The target was a baseplate J/gp47 family protein from Symbiopectobacterium.

Target sequence: MAGVTSAYVYPLRRGLGTVDVVITSADGLPSTDIISALRTYIDDVRPVTAKNTMVLGTTVKTIDITVWVLLNGISLADATAAIITALTDYIKTLAPGDPFIRSQAEMIISQVSGVVDRNITLPAVNVYPVTDENKIEWMRAGNIEVVAL

Starting antibody Fv, with heavy (HC) and light (LC) chains each numbered sequentially: VH: DVQLQESGPSLVKPSQTLSLTCSVTGDSVTSGARSWIRKFPGNRLEYMGYVFPTGKAYYNPSLKSRISITRDTSKNQYYLDLNSVTTEDTATYYCANGPSVYWGQGTLVTVSA VL: DIVLTQSPATLSVTPGNSVSLSCRASQSVSNYLHWYQQKSHESPRLLIKYASTLESGIPSRFRGRGRGTRFRLSINSVETEDFGMYFCQQFDFHPPTFGGGTKLEIK

Backbone model:
Amino acid sequence: MAGVTSAYVYPLRRGLGTVDVVITSADGLPSTDIISALRTYIDDVRPVTAKNTMVLGTTVKTIDITVWVLLNGISLADATAAIITALTDYIKTLAPGDPFIRSQAEMIISQVSGVVDRNITLPAVNVYPVTDENKIEWMRAGNIEVVAL
Amino acid sequence: DVQLQESGPSLVKPSQTLSLTCSVTGDSVTSGARSWIRKFPGNRLEYMGYVFPTGKAYYNPSLKSRISITRDTSKNQYYLDLNSVTTEDTATYYCANGPSVYWGQGTLVTVSA
Amino acid sequence: DIVLTQSPATLSVTPGNSVSLSCRASQSVSNYLHWYQQKSHESPRLLIKYASTLESGIPSRFRGRGRGTRFRLSINSVETEDFGMYFCQQFDFHPPTFGGGTKLEIK
């Protein structure tokens, strides 16, 4: 489908008998035209089993991260660059509706060469997307700050 | 308002262990790294090491195995132990938070027979 | 260890005049350098973080510049409360190290 970067299917999101199709575009929010075209396409090809189907775009939610690190054998400048890349890559793997899991992010930071220990202070807990029948939040990287000492 | 306060002896004999306490108020000892820094006569500053929020510590290699930095989260304190001191360890000892925005008042420790 | 060389060792100035203090690193520390002030009988006070960011509560007459191996702390229109010792500190590579200091004194 032209103008659609990804499509995600979420059964039962609005209750029993529902299927939601969430689409993304290169800009994150697909246009009304793209949503309409996909709806028409799905209506033309779907079997009768998908009668309660909804097509929607995403609402972007940025995640700011502050992490304290203990380093050995790497400069703070190099560790910062590597951590920003690793966390940005992790956040890019999150589908619409996926939470940011703090312990997963800390594991990823620990895998950067030279990081001996780490502690994410912001966010202090997992970040869950808003539950809403009319929108679905999609996590994107915000400001990532790496602090030592 | 965050405050750090050093406490411990002001006089230690050579070969003994220097032991200092930093009491932290207005912040948790686990909210960031907690460090020890000393200033020798002649205004030379040396970063001795720190304890990380997870309880792990980093030590300046110049102090080798003589140094230990630990903490007690229930007392909101952290500690410096420096073994086998000599007169060259005479200095003013400071505790500080990780970004070194807050420093204690400093405590002069003299190592003398 | 990264050596920080501060110059001059002593700087005499008449209040109202401006000064600039130098800190040179033996290798690049990016912008991972702080400036501290220490007055007699006081603990060090953070002035400038990350080479150029003024710490909250520090007068705007203080200004930090530099990146890599060369750093400067400027004080516009020195006031009598500014006299004392000034130290740079790198924290890019362990162990963190301090410069030898510059004493700012009244001319």

All structures and binding effects here are computational predictions that would need testing at the bench.

## Round 1: HC P99E

HC Pro99, in CDR-H3, packed against target Trp68. In silico, P99E lowered affinity, and the starting design remained the parent. No reliable pose emerged, so the cause was unclear, although a charged glutamate may have been a poor partner for the aromatic ring.

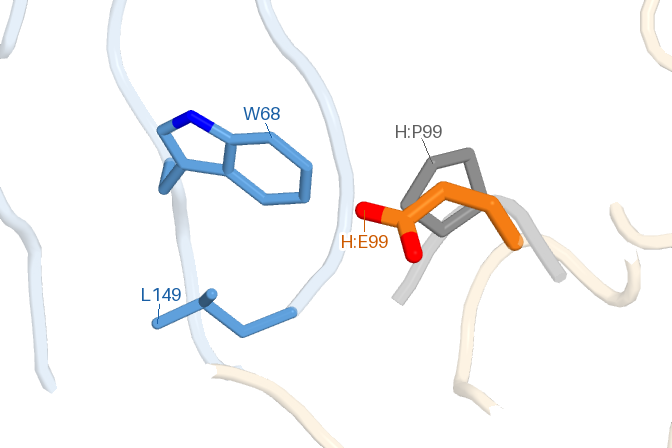
HC P99E near target Trp68 and Leu149, with the old side chain in gray, the new one in orange and target residues in blue. Here and below, any dashes link polar atoms that lie close in one sampled model; the text follows the consensus of the predictions, so the two can differ.

## Round 2: LC D92N

LC Asp92, in CDR-L3, hydrogen-bonded to the backbone of target Leu76 and Ala77, including a backbone-to-backbone bond with Leu76. The predicted effect of D92N was positive, and the variant became the parent. Asparagine preserved these bonds, while HC Thr54 and Pro99 lost their packing on target Asp117 and Trp68, respectively. The contacts did not explain the gain, but a neutral amide may have been easier to bury than a carboxylate.

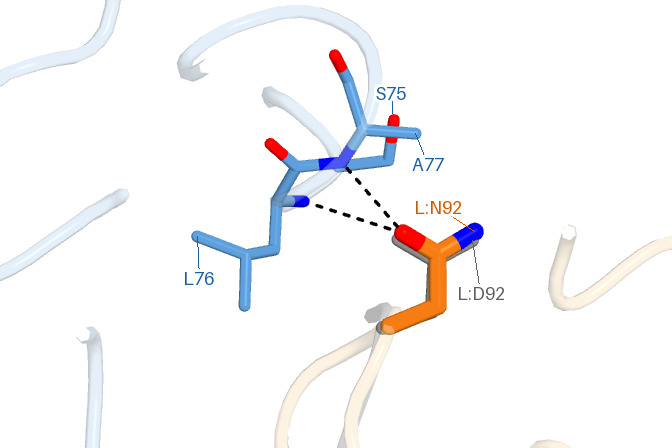
LC D92N beside target Ser75, Leu76 and Ala77.

## Round 3: HC T54A

HC Thr54, in CDR-H2, hydrogen-bonded to target Asp117 and lay against Asn119. T54A was a step back from the parent in modelled binding and was dropped. Alanine only grazed Asp117, suggesting that the threonine hydroxyl had been a useful partner for the carboxylate.

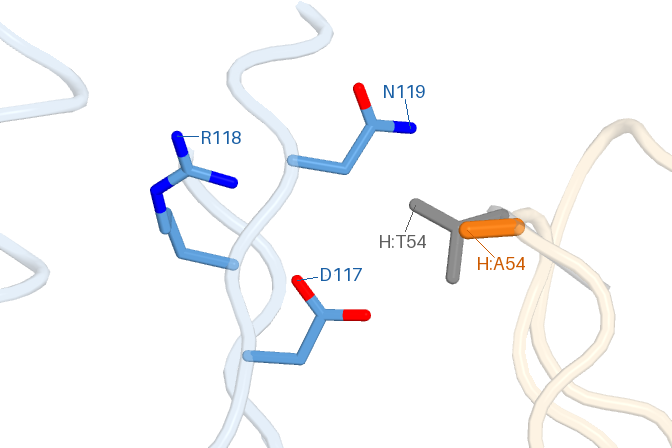
HC T54A with target Asp117, Arg118 and Asn119.

## Round 4: LC Y32P/N92S

LC Tyr32, in CDR-L1, rested on the helical target residues Leu76 and Ala77, whose backbone LC Asn92 bound. Predicted target engagement was greatly reduced by Y32P/N92S, and the parent stood. The variant had no dependable pose. Proline removed an aromatic surface and serine shortened a polar side chain, but their effects could not be separated.

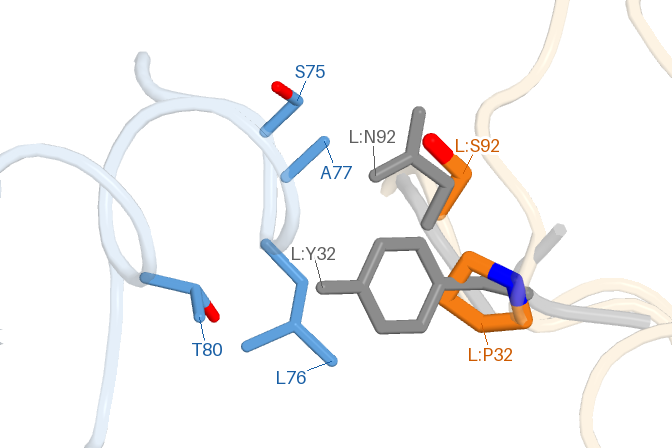
LC Y32P/N92S overlaid on the parent's pose, with target Ser75, Leu76, Ala77 and Thr80.

## Round 5: LC P96H

LC Pro96, in CDR-L3, packed against Leu149, the last residue of the target sequence. P96H decreased the binder's computed affinity and was discarded. Histidine kept the packing and added a hydrogen bond to the Leu149 backbone, but HC Lys56 lost contact with target Leu70. The larger, more polar ring may have shifted the fit enough to outweigh its new bond.

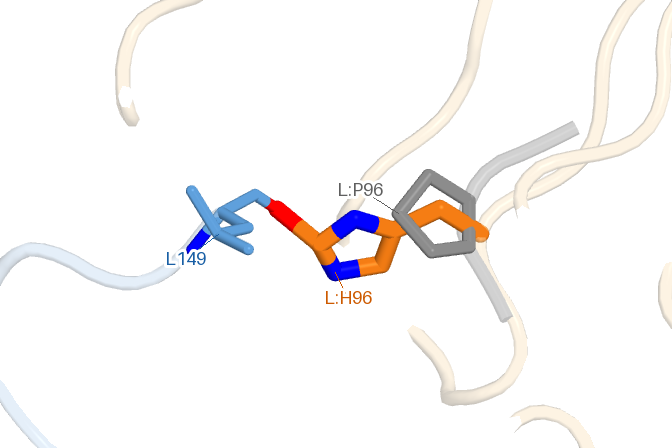
LC P96H next to target Leu149.

## Round 6: HC Y50D/LC N92D

HC Tyr50, in CDR-H2, contacted target Leu70 and Leu149, while LC Asn92 held the backbone of target Leu76 and Ala77. In silico, Y50D/N92D sharply lowered affinity, so neither mutation was kept. No pose could be assigned with confidence. The pair undid the gain of round 2 and put a charge where a ring had met two leucines, and both changes plausibly contributed.

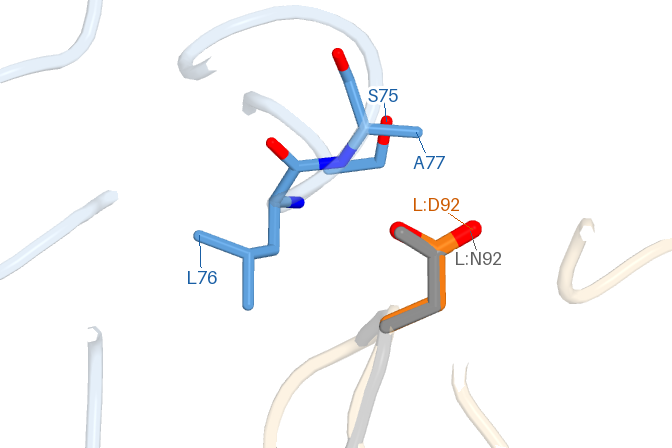
LC N92D overlaid on the parent's pose, with target Ser75, Leu76 and Ala77.

## Round 7: LC Y32R

This mutation replaced LC Tyr32 alone, the ring covering target Leu76 and Ala77. The predicted effect of Y32R was strongly negative, and the parent was retained. The modelled pose was again unreliable. A flexible, charged arginine was probably a poor substitute for a flat ring on this nonpolar patch.

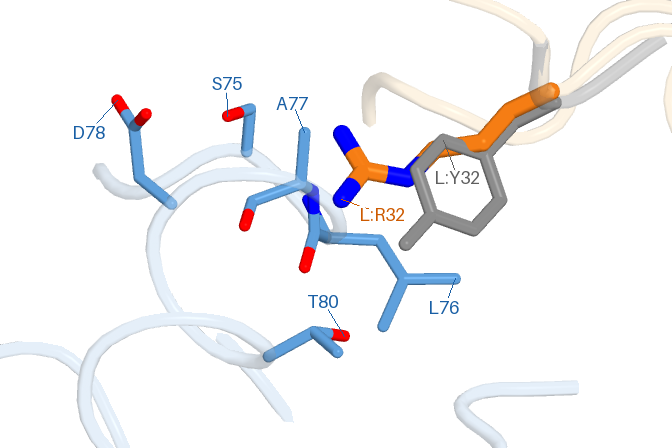
LC Y32R overlaid on the parent's pose, with target Ser75 to Asp78 and Thr80.

## Round 8: HC G32L

HC Gly32, in CDR-H1, made only marginal contact with target Trp68. G32L left modelled binding about level with the parent and was not adopted. Leucine packed on Trp68, and HC Lys56 gained a salt bridge to target Asp117, yet these additions brought no evident benefit.

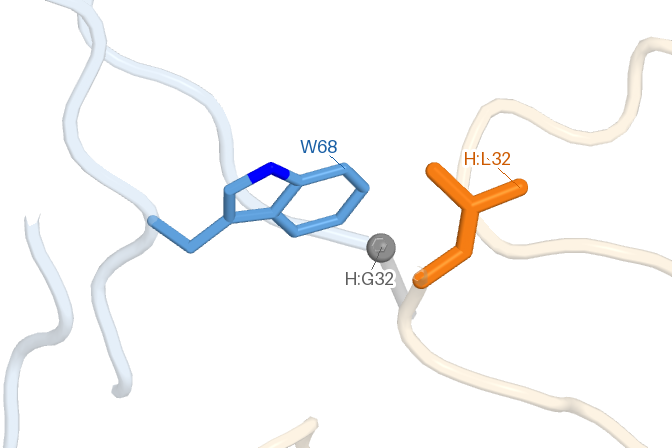
HC G32L beside target Trp68.

## Round 9: HC P53L

HC Pro53, in CDR-H2, just brushed target Asn119. Predicted target engagement improved with P53L, which was carried forward. Leucine packed on both Trp68 and Asn119, and HC Thr54 regained its packing on target Asp117, although HC Tyr58 lost contact with target Leu70. The longer nonpolar side chain probably filled space over the target strands that proline could not reach.

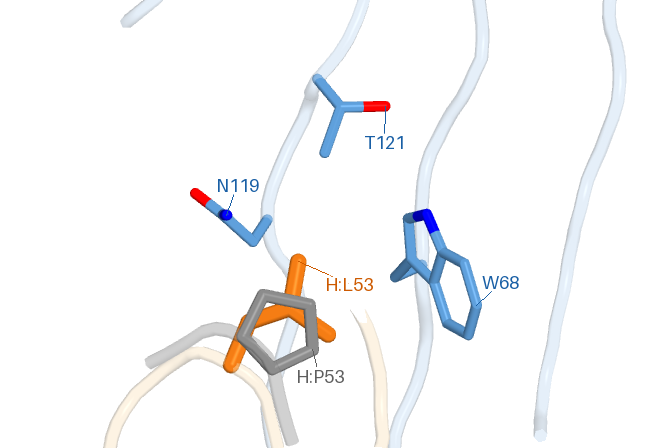
HC P53L with target Trp68, Asn119 and Thr121.

## Round 10: HC L53A

The newly installed HC Leu53 spanned target Trp68 and Asn119. L53A greatly decreased computed affinity, so leucine stayed. Alanine still touched Asn119, as HC Phe52 now did, but fell short of Trp68. Together with the proline result, this suggested that position 53 needed enough bulk to reach the tryptophan.

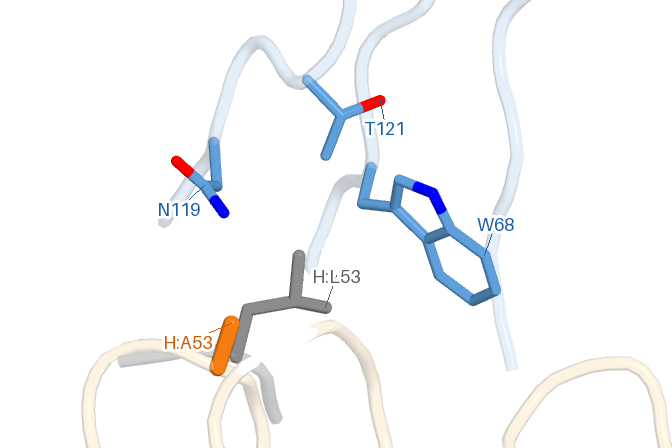
HC L53A with target Trp68, Asn119 and Thr121.

## Round 11: HC S100R

HC Ser100, in CDR-H3, had no consistent contact with the target. In silico, S100R did not appreciably alter affinity, and it was set aside. Arginine reached target Leu149, but any gain from packing may have been offset by the cost of ordering a long, charged side chain.

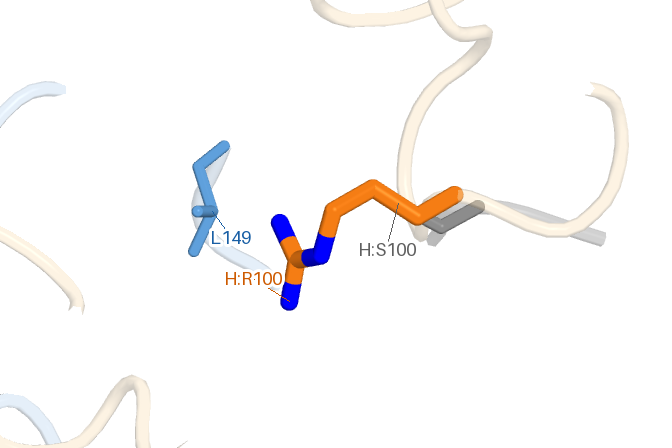
HC S100R near target Leu149.

## Round 12: HC A33P/LC H94N

HC Ala33, in CDR-H1, packed against target Trp68 and Leu149, while LC His94, in CDR-L3, lightly touched target Leu71. The predicted effect of A33P/H94N was positive, and both mutations entered the parent. Pro33 kept the alanine's contacts and Asn94 hydrogen-bonded to the Leu71 backbone, though LC Phe91 lost contact with target Leu149. A stiffer loop, the new bond or both could have helped, as neither mutation was tested alone.

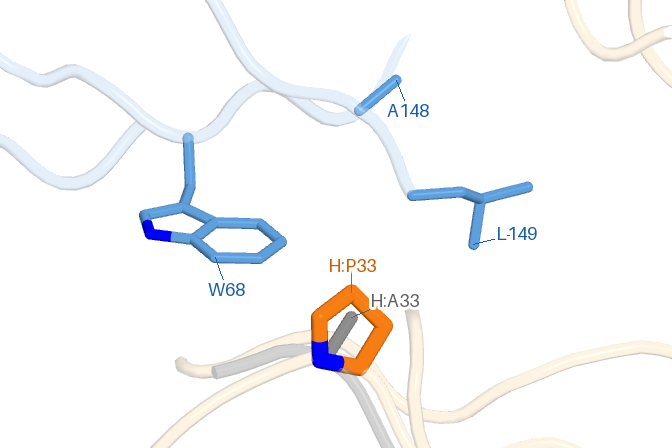
HC A33P with target Trp68, Ala148 and Leu149.

## Round 13: HC G32L

In the updated parent, HC Gly32 made no sustained target contact. G32L again matched the parent in modelled binding and was left out. Leucine packed on target Trp68 as before, suggesting that covering this ring from position 32 was worth less than doing so from position 53.

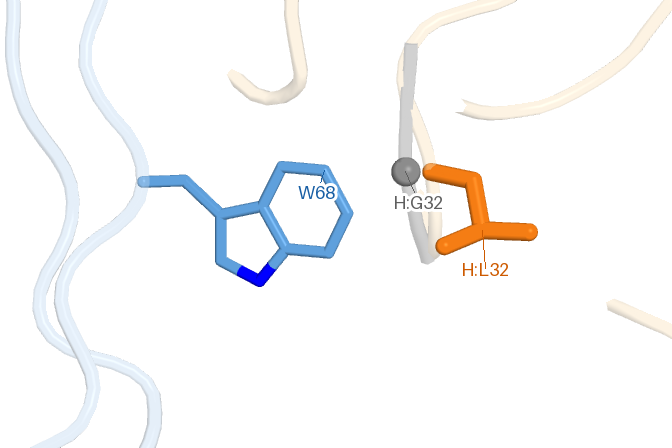
HC G32L next to target Trp68.

## Round 14: HC F52L/LC Y32F

HC Phe52, in CDR-H2, lay across target Trp68, Val69, Leu70, Asp117 and Arg118. LC Tyr32 covered target Leu76 and Ala77 and, in this parent, hydrogen-bonded to Thr80. Predicted target engagement fell steeply with F52L/Y32F, and the pair was rejected. Leu52 retained only Leu70 and Asp117, while Phe32 kept its packing but lacked the hydroxyl for Thr80. Either loss, or both, could have been responsible.

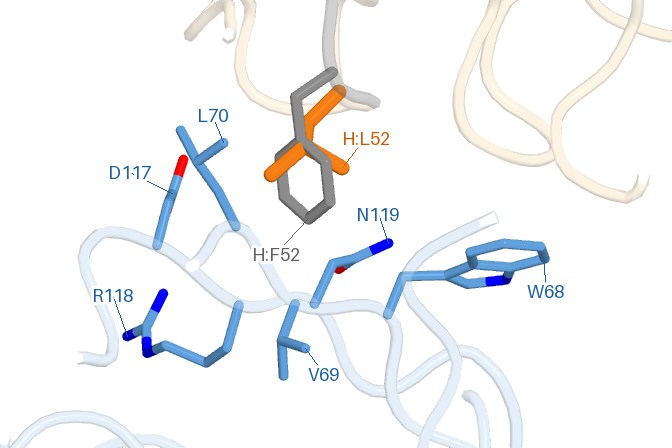
HC F52L with target Trp68 to Leu70 and Asp117 to Asn119.

## Round 15: LC F93Y

LC Phe93, in CDR-L3, rested against target Ser75. F93Y made little difference to computed affinity, and phenylalanine remained. Tyrosine made the same contact, and its hydroxyl apparently found no partner on the target.

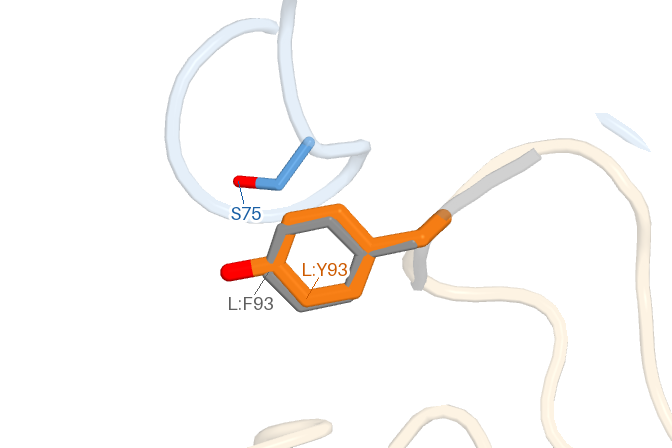
LC F93Y beside target Ser75.

## Round 16: HC P99E

By now, HC Pro99 made only glancing contact with target Leu149. In silico, P99E left affinity essentially unchanged, and the parent was kept. Glutamate merely skimmed Trp68 and Leu149. The contrast with round 1 suggested that position 99 had become more tolerant once it no longer packed on Trp68.

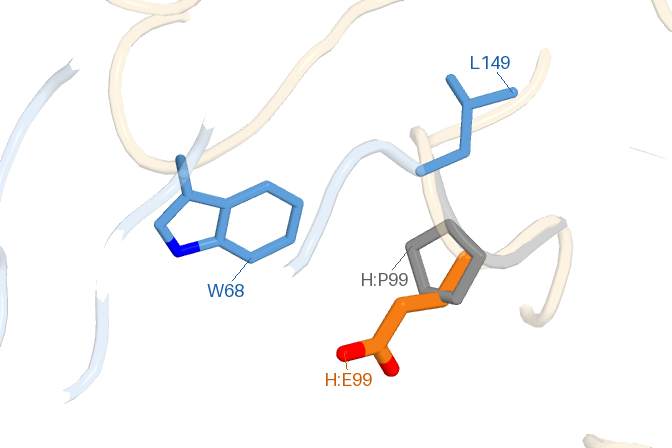
HC P99E near target Trp68 and Leu149.

## Round 17: HC K56S

HC Lys56, in CDR-H2, packed along target Leu70 and Asp117. The predicted effect of K56S was neutral, and it was not carried forward. Serine gave up the packing but hydrogen-bonded to Asp117, apparently an even trade, so a positive charge seemed dispensable here.

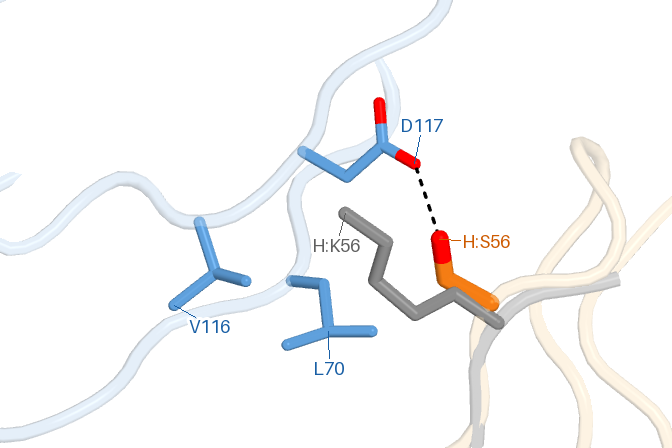
HC K56S with target Leu70, Val116 and Asp117.

## What the predictions favored

The best design was the parent established in round 12, carrying HC A33P/P53L and LC D92N/H94N. It had a confidently modelled interface and was predicted to bind far better than the starting Fv.

Final sequence: VH: DVQLQESGPSLVKPSQTLSLTCSVTGDSVTSGPRSWIRKFPGNRLEYMGYVFLTGKAYYNPSLKSRISITRDTSKNQYYLDLNSVTTEDTATYYCANGPSVYWGQGTLVTVSA VL: DIVLTQSPATLSVTPGNSVSLSCRASQSVSNYLHWYQQKSHESPRLLIKYASTLESGIPSRFRGRGRGTRFRLSINSVETEDFGMYFCQQFNFNPPTFGGGTKLEIK

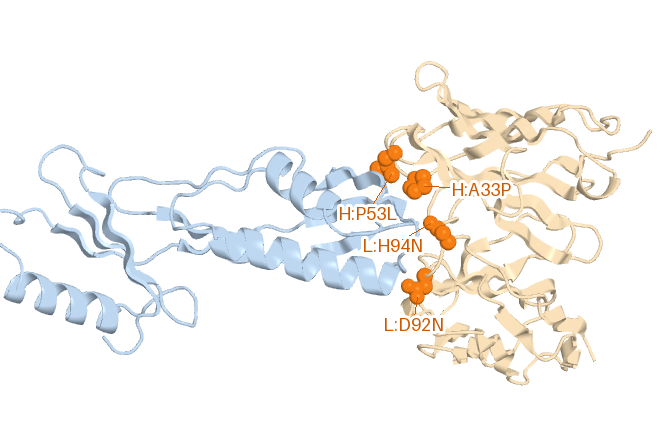
The final complex, with the target in pale blue, the binder in pale orange and side chains that differ from the start as orange spheres.

On the target strands around Trp68, Leu70 and Asp117, the predictions favored broad nonpolar cover with a polar anchor. HC Phe52 spanned the patch, a bulky Leu53 reached Trp68, and the Thr54 hydroxyl bonded to Asp117. Target Leu149 was enclosed by the rings of HC Pro33, Tyr47 and Tyr50 and LC Pro96. At the helix bearing target Leu76, Ala77 and Thr80, the favored arrangement was aromatic packing from LC Tyr32 and Phe91, with a neutral Asn92 binding the backbone. LC Asn94 added a backbone bond at target Leu71.

The predictions argued against alanine at HC 53 or 54, arginine at LC 32, aspartate at LC 92 and histidine at LC 96. Replacing HC Tyr50 or Phe52 also looked risky, though each was changed only as part of a pair. The substitutions tried at HC 32, 56 and 100 and LC 93 were tolerated without predicted gain, even when they added a contact.